User: The target is the ferric uptake regulation protein from Pseudomonadota.

Target sequence: MARQRSDHAFAPHDHRRCITAALLEAQRICRQNKGRLTQQRQRVLELIWRSHKPVGAYAILEQLRSEGFNGAPPTVYRALEFLLKQGLIHRLESLNAYTGCAHPGAQHTGQFLICSGCQKIAELDDPKVNHAISSSAARHGFEAAYQVIEIRGLCPRCQEHHHAG

Starting minibinder sequence: SLTASEALDEIMYDMIKNETDGGMTFQEMLKFAADKLLAQGYSRQEAANALREFHAKNDSGDEEEKEAYEAVIAELEN

Backbone model:
Amino acid sequence: MARQRSDHAFAPHDHRRCITAALLEAQRICRQNKGRLTQQRQRVLELIWRSHKPVGAYAILEQLRSEGFNGAPPTVYRALEFLLKQGLIHRLESLNAYTGCAHPGAQHTGQFLICSGCQKIAELDDPKVNHAISSSAARHGFEAAYQVIEIRGLCPRCQEHHHAG
Amino acid sequence: SLTASEALDEIMYDMIKNETDGGMTFQEMLKFAADKLLAQGYSRQEAANALREFHAKNDSGDEEEKEAYEAVIAELEN
């Protein structure tokens, strides 16, 4: 039986409060970086956070249009690029989809755990993993510039469902 | 037949719908779309004008967005 007080990335959240907190933090970060968090950019961020799983750009476009925004592909692409640059969302390359960043302002390594059961995402920031990769690359005479690590598996909750059956 | 502006709209819509953006930056997406217009037989000036019209219709007021359009347009007109 898993302990529910854990602060691990897969712990349950009050989803509405997480969205509100994410939007407030986005406003703060964009002010600090002198980036303009327009109404459409904020709405895109909100749509990404409202989803319980990673969201693709086309789904965002369709949702914006259904809400009466005069959304067009460049509006979505530019909003996503802006949000990525501000560190407010992550792009998951294996899924071609986006997820909210739970810890904006932190350094990010491009290392993610993806639950195959519920599609929840956790970002890893593990110095041991970073060091192992850089050391291995160096032993091969390779200078690494960036990395993408996406690991599929089961979060603790989905493990409980899997093992209970 | 489609105007360059109508063709650009279709190219951008197809890109997002078919997920062919492949992690490109916004400027790279604009370059890709301009290249597609040229491959479809539109002139460089027609592609540049289409990008101007597209920017005007979709302008967010963002300086980096403006710079991306200007860079691709300049390449087309140079």

Reply: All structures and outcomes here are computed predictions, not measurements.

User: If Ile16Ala goes into the binder, is the complex more or less stable?

Reply: Far less stable, by prediction. Ile16, in the binder's first helix, nestles among the target's Ala57, Tyr58, Leu61, Pro73, Val76 and Tyr77. With alanine, no reliable bound arrangement emerges. A lone methyl group probably leaves this largely hydrophobic pocket underfilled.

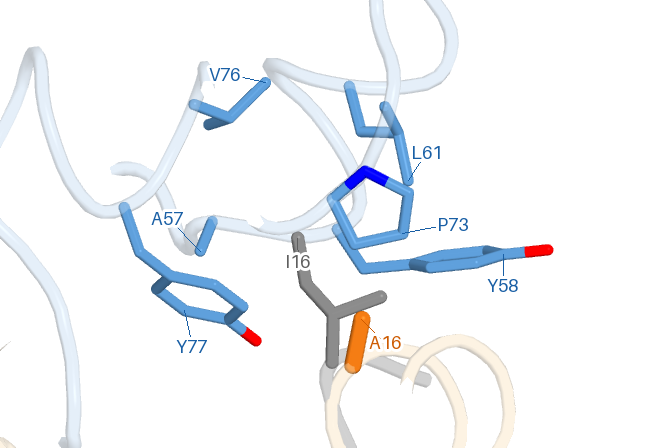
Ile16Ala, with the old side chain in gray, the new one in orange, and target residues including Tyr58, Leu61 and Val76 in blue. These views use one predicted model apiece and draw its polar contacts as dashes; a bond that most other predictions lack is treated as absent in the text.

User: How does Tyr13Asp change affinity for the target?

Reply: It probably lowers it, so the starting design stays. Tyr13, also in the first helix, hydrogen-bonds to target Tyr58 and lies against that ring and Leu61. Aspartate trades this for a salt bridge with target Arg65, and several other contacts shift. The charge pair apparently cannot replace the aromatic packing.

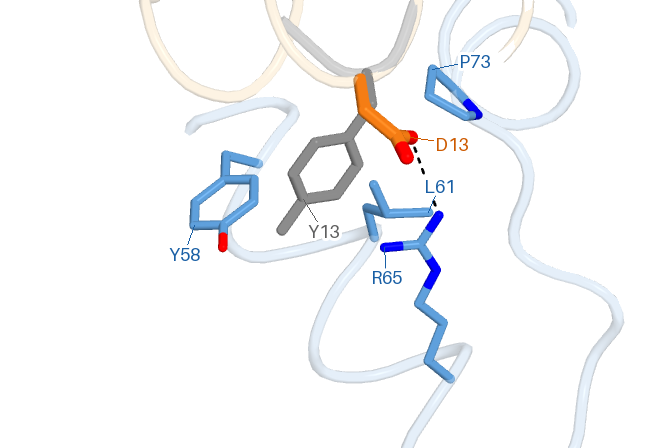
Tyr13Asp beside target Tyr58, Leu61, Arg65 and Pro73.

User: Do Lys17Arg and Glu65Tyr together leave affinity intact?

Reply: No, predicted affinity drops steeply. In the starting design, Lys17 in the first helix rests on target Tyr58, and Glu65 in the fourth rests on target Arg78. The variant has no trustworthy placement. Added bulk or lost negative charge could matter, but neither swap can be singled out.

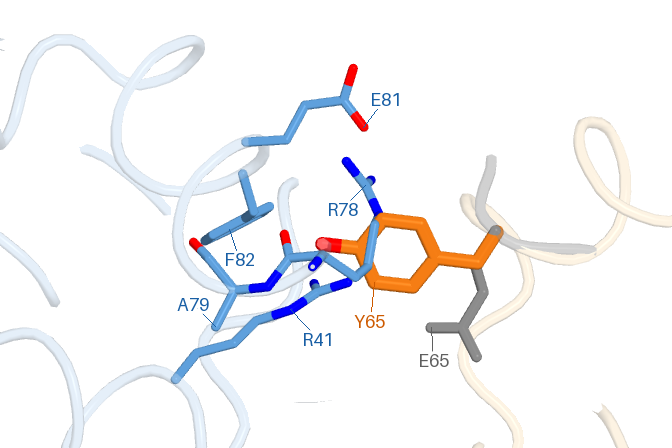
Glu65Tyr near target Arg41, Arg78 and Glu81, with the variant laid onto the earlier design's pose.

User: What's the likely effect of Asp21Gly?

Reply: Likely a gain in binding, and this becomes the best design so far. Asp21, in a binder loop, leans on target Tyr77, whereas glycine hydrogen-bonds to it through the backbone. Nearby, binder Glu19 gains contact with target Gly56 and Ala57, including a hydrogen bond to the Ala57 backbone. Glycine's flexibility may let the loop settle closer.

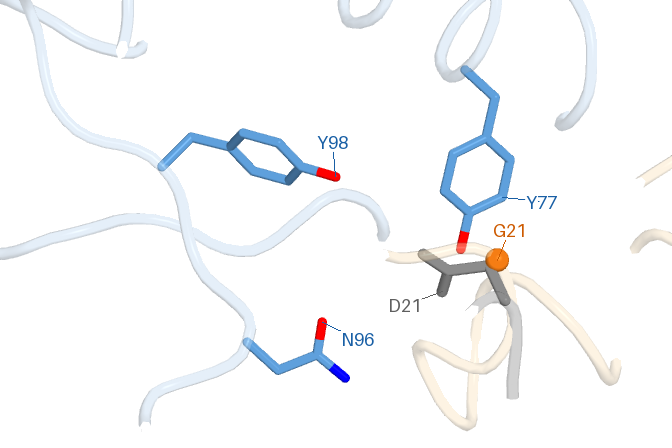
Asp21Gly with target Tyr77, Asn96 and Tyr98.

User: True or false: adding Ile16Phe and Phe26Tyr strengthens binding.

Reply: False; modelled binding is much weaker than with Asp21Gly alone. Ile16 fills the hydrophobic pocket, while Phe26, in the second helix, lies against target Pro74 and Arg78. Both side chains grow, and no convincing complex results. Crowding is plausible, though this pair cannot show where.

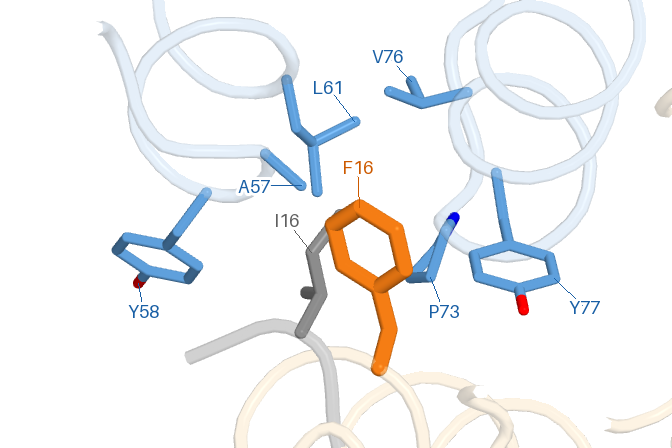
Ile16Phe among target Ala57, Tyr58, Leu61, Pro73, Val76 and Tyr77.

User: Does Ile16Val raise, lower or preserve binding?

Reply: It is predicted to lower it. Valine keeps most of isoleucine's pocket contacts but, being a carbon shorter, no longer reaches target Val76. This suggests that the pocket needs filling to its full depth.

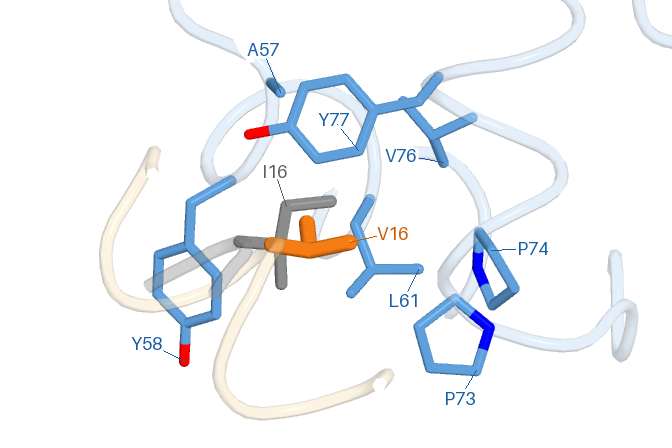
Ile16Val with target residues including Leu61, Pro73 and Val76.

User: With Glu19Gln in the binder, is the complex more or less stable?

Reply: Less stable, as computed. From its loop, Glu19 touches target Gly56 and Ala57 and hydrogen-bonds to the backbone of Ala57 and Tyr58. Glutamine gives these up and engages only target Asn96. A carboxylate probably suits those backbone NH groups, near the start of a helix, better than a neutral amide does.

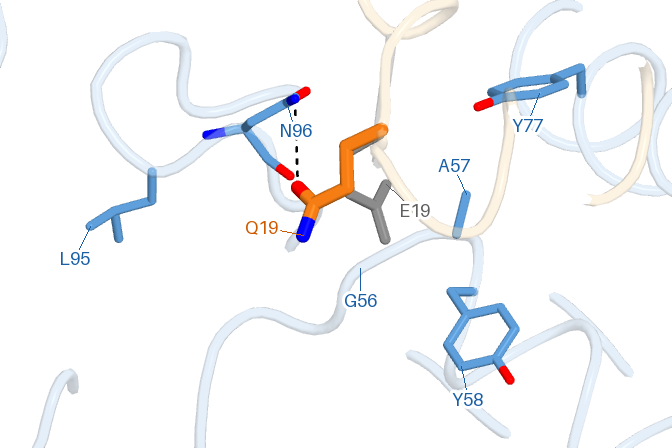
Glu19Gln near target Gly56, Ala57, Tyr58 and Asn96.

User: How do Asp62Glu and Glu64Ser together change affinity?

Reply: They are expected to lower it. Asp62, in a binder loop, forms salt bridges with target Arg41 and Arg78, and Glu64, in the fourth helix, with target Arg78 and Lys85. The longer Glu62 keeps only Arg41, and Ser64 makes no lasting contact. Poorer charge pairing may be responsible, but this variant does not separate the swaps.

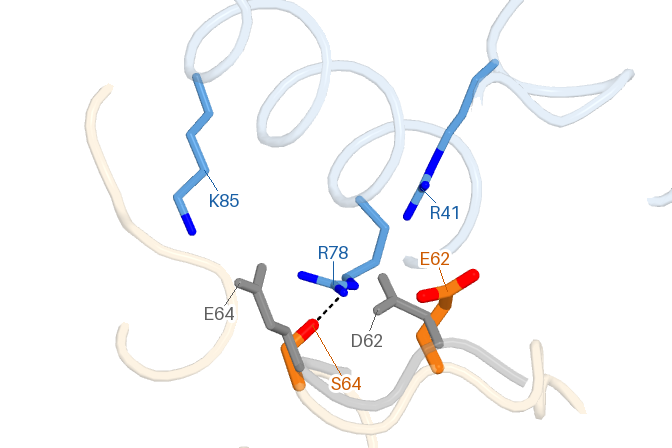
Asp62Glu and Glu64Ser with target Arg41, Arg78 and Lys85.

User: Does Asp62Trp leave affinity intact?

Reply: No, computed affinity falls sharply. The small acid that pairs with target Arg41 and Arg78 becomes a large neutral ring system, and the binder can no longer be placed with confidence. Both the missing charge and the bulk may contribute.

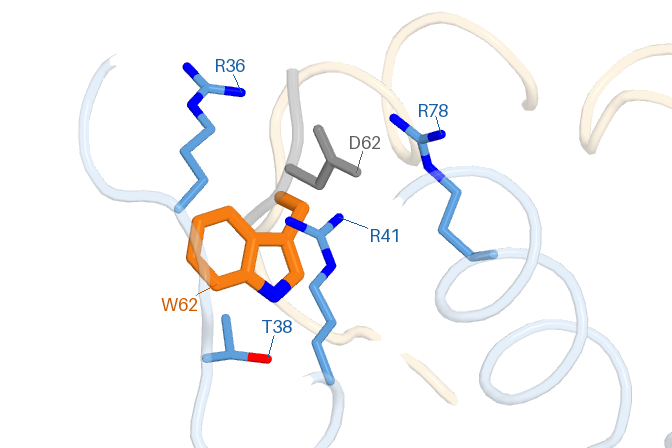
Asp62Trp near target Arg36, Thr38, Arg41 and Arg78.

User: What's the likely effect of Ile16Phe with Lys17Thr?

Reply: A large predicted loss in binding, so the best design so far still carries only Asp21Gly. The swaps enlarge the pocket residue and shorten its neighbor, which lies along target Tyr58, and no dependable binding mode remains. Ile16Phe is suspect because it also features in an earlier large loss, but neither variant isolates it.

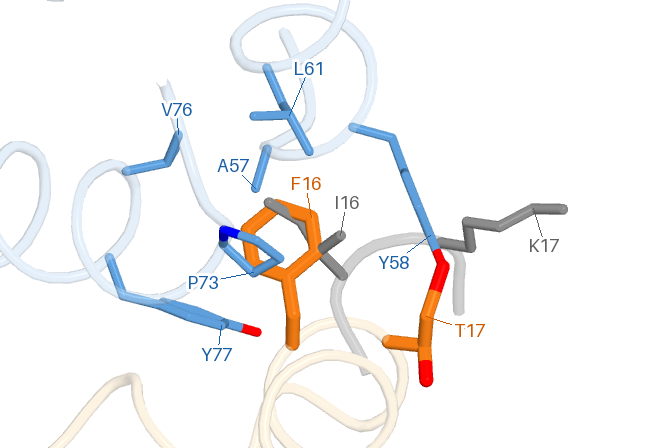
Ile16Phe and Lys17Thr with target residues including Tyr58, Leu61 and Tyr77.

User: True or false: Glu64Leu strengthens binding.

Reply: False; predicted binding is essentially unchanged, and the swap is not kept. Leucine loses the salt bridges to target Arg78 and Lys85 but rests against Arg78. Either that packing compensates, or these bridges add little, as is common for charge pairs exposed to water.

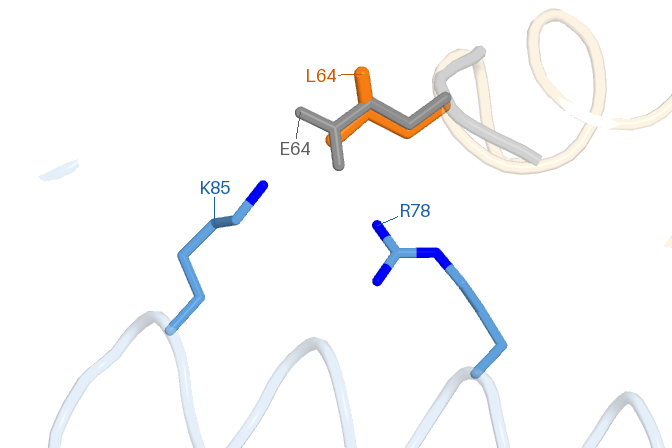
Glu64Leu beside target Arg78 and Lys85.

User: Do Met29Ile and Ser60Ala together raise, lower or preserve binding?

Reply: They raise it in the predictions, and both join Asp21Gly in the best design so far. Position 29, in the second helix, still touches target Tyr77, and position 60, in a loop, keeps its backbone hydrogen bond to target Arg36. Binder Phe26 gains contact with Tyr77, while binder Gly21 loses its bond to it. Subtle repacking may help, but the contacts do not clearly explain the gain or show which swap supplies it.

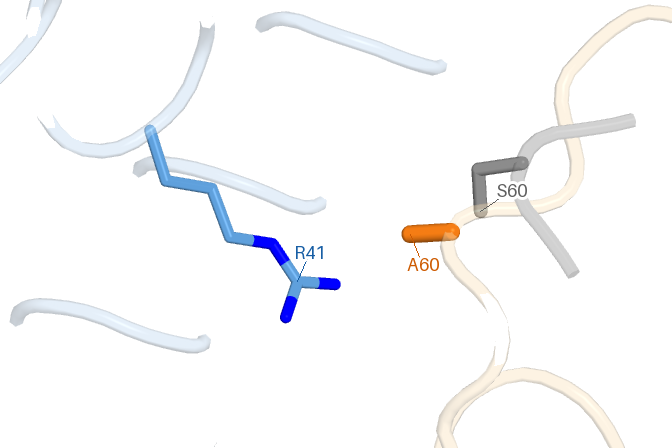
Ser60Ala with target Arg41.

User: If Phe26Trp goes in, is the complex more or less stable?

Reply: About equally stable in the model, so Phe26 stays. Tryptophan likewise lies against target Pro74, Tyr77 and Arg78 and keeps the backbone hydrogen bond to Glu81. Binder Met12 and Met15 lose some contact with the target, but the site seems to have room for a larger aromatic ring.

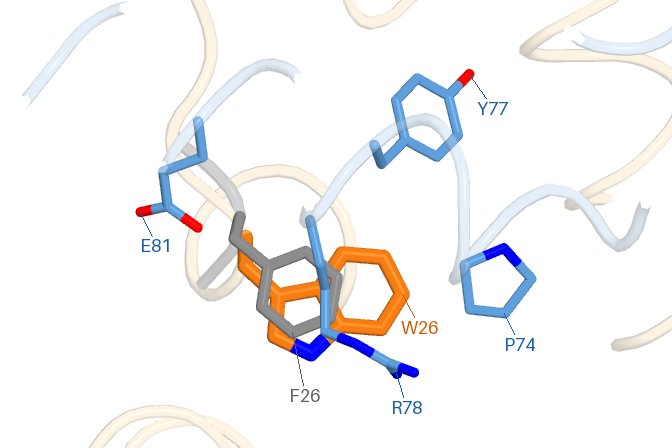
Phe26Trp with target Pro74, Tyr77, Arg78 and Glu81.

User: How do Phe26Leu and Asp62Arg together change affinity?

Reply: They are predicted to lower it greatly. Leu26 no longer reaches target Tyr77. Arg62 forfeits the salt bridges to target Arg41 and Arg78 and brings a positive charge near target Arg36. Binder Tyr13 also lets go of target Tyr58. Charge reversal is a plausible cause, consistent with the other losses when Asp62 is replaced, though the smaller residue at 26 may share the blame.

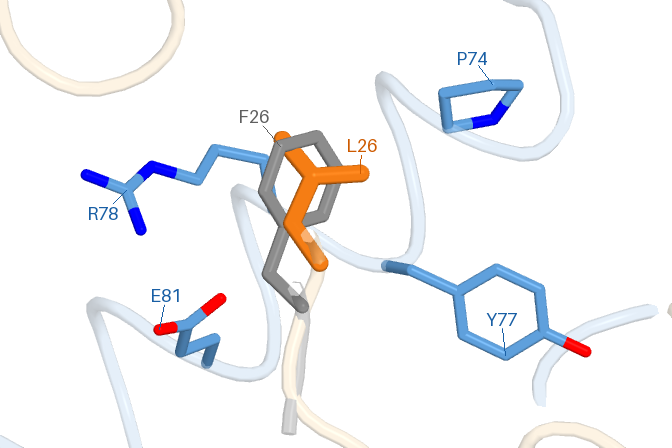
Phe26Leu with target Pro74, Tyr77, Arg78 and Glu81.

User: Does Ile16Phe on its own leave the affinity of the best design so far intact?

Reply: No, modelled affinity drops a long way. Isoleucine's fit among the pocket residues gives way to a complex with no credible arrangement. This swap is therefore damaging by itself and could account for the earlier paired losses, without clearing its partners. Alanine and valine seem too small for the pocket, and phenylalanine too broad.

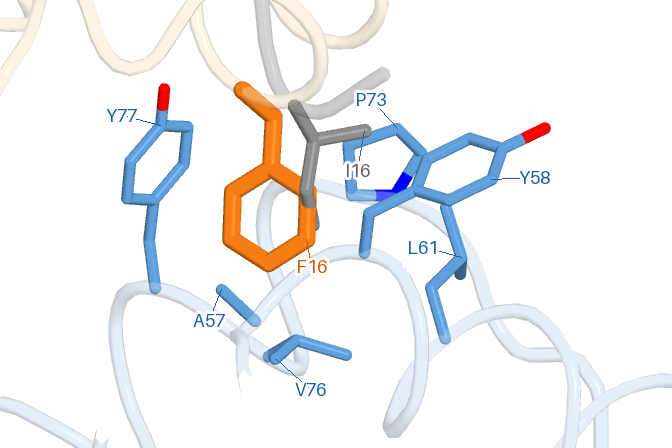
Ile16Phe with target residues including Ala57, Leu61, Val76 and Tyr77.

User: What's the likely effect of Glu64Asn?

Reply: Likely no real change in binding, and Glu64 stays. Asparagine drops the bridges to target Arg78 and Lys85 without finding a stable partner, and binder Met12, Met15 and Ala60 also lose some contact. Together with Glu64Leu, this suggests that the charge at 64 is dispensable, which points to Asp62Glu as the costly half of its pairing with Glu64Ser.

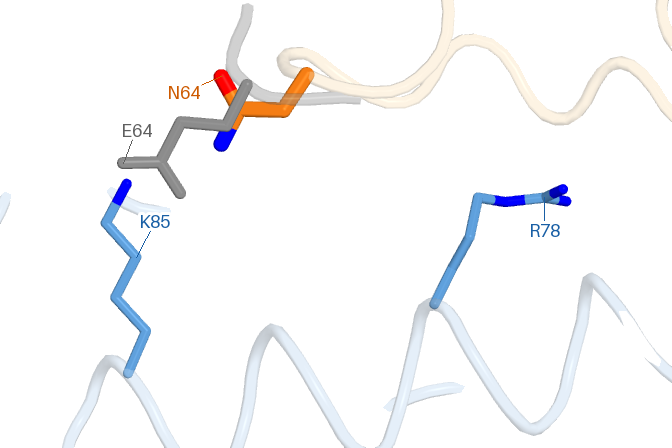
Glu64Asn beside target Arg78 and Lys85.

User: True or false: Phe54Met strengthens binding.

Reply: True, predicted binding improves, and the swap is kept. At this position in the third helix, both side chains touch target Pro74. Elsewhere, a backbone hydrogen bond to target Tyr77 passes from binder Met15 to Thr20. Flexible methionine may fit the proline more easily, but the contacts alone do not establish why.

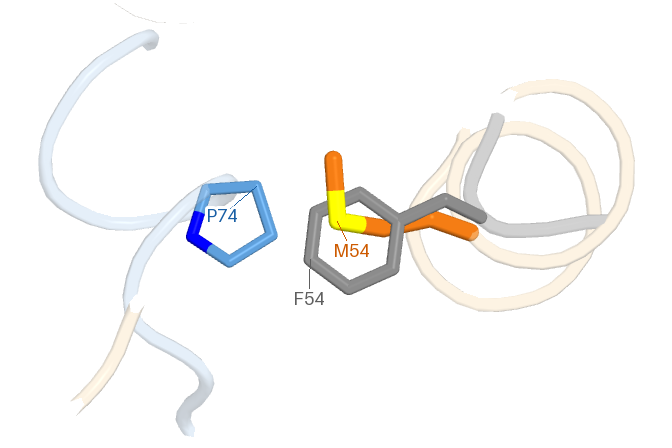
Phe54Met beside target Pro74.

User: Which design comes out best overall?

Reply: The one carrying Asp21Gly, Met29Ile, Phe54Met and Ser60Ala. Its predicted binding ranks far above that of the start, and its interface is modelled with confidence.

Its sequence is: SLTASEALDEIMYDMIKNETGGGMTFQEILKFAADKLLAQGYSRQEAANALREMHAKNDAGDEEEKEAYEAVIAELEN

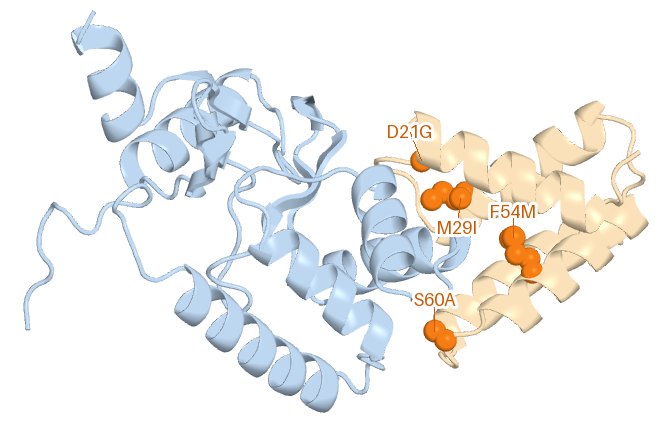
The whole final complex, with the target in pale blue, the binder in pale orange, and side chains that differ from the start as orange spheres.

User: What does this target want from a binder?

Reply: The predictions favor a closely fitted hydrophobic center. Binder position 16 does best as isoleucine, filling the pocket lined by target Ala57, Tyr58, Leu61, Pro73, Val76 and Tyr77. Around it they favor tyrosine at 13 against target Tyr58 and Leu61, methionine at 54 against target Pro74, and either phenylalanine or tryptophan at 26. Ile29 and Ala60 are supported only as a pair.

They also favor precisely placed acids: binder Glu19 at the target backbone of Ala57 and Tyr58, apparently helped by glycine at 21, and binder Asp62 between target Arg41 and Arg78. Not every salt bridge matters equally, since position 64 tolerates leucine or asparagine.

The changes to avoid, by these predictions, are shrinking or enlarging Ile16, trading the Tyr13 ring for a short acid, neutralizing Glu19, and putting a bulky residue at 62. A positive charge or a longer acid at 62 also looks unfavorable, though each appears only alongside another swap.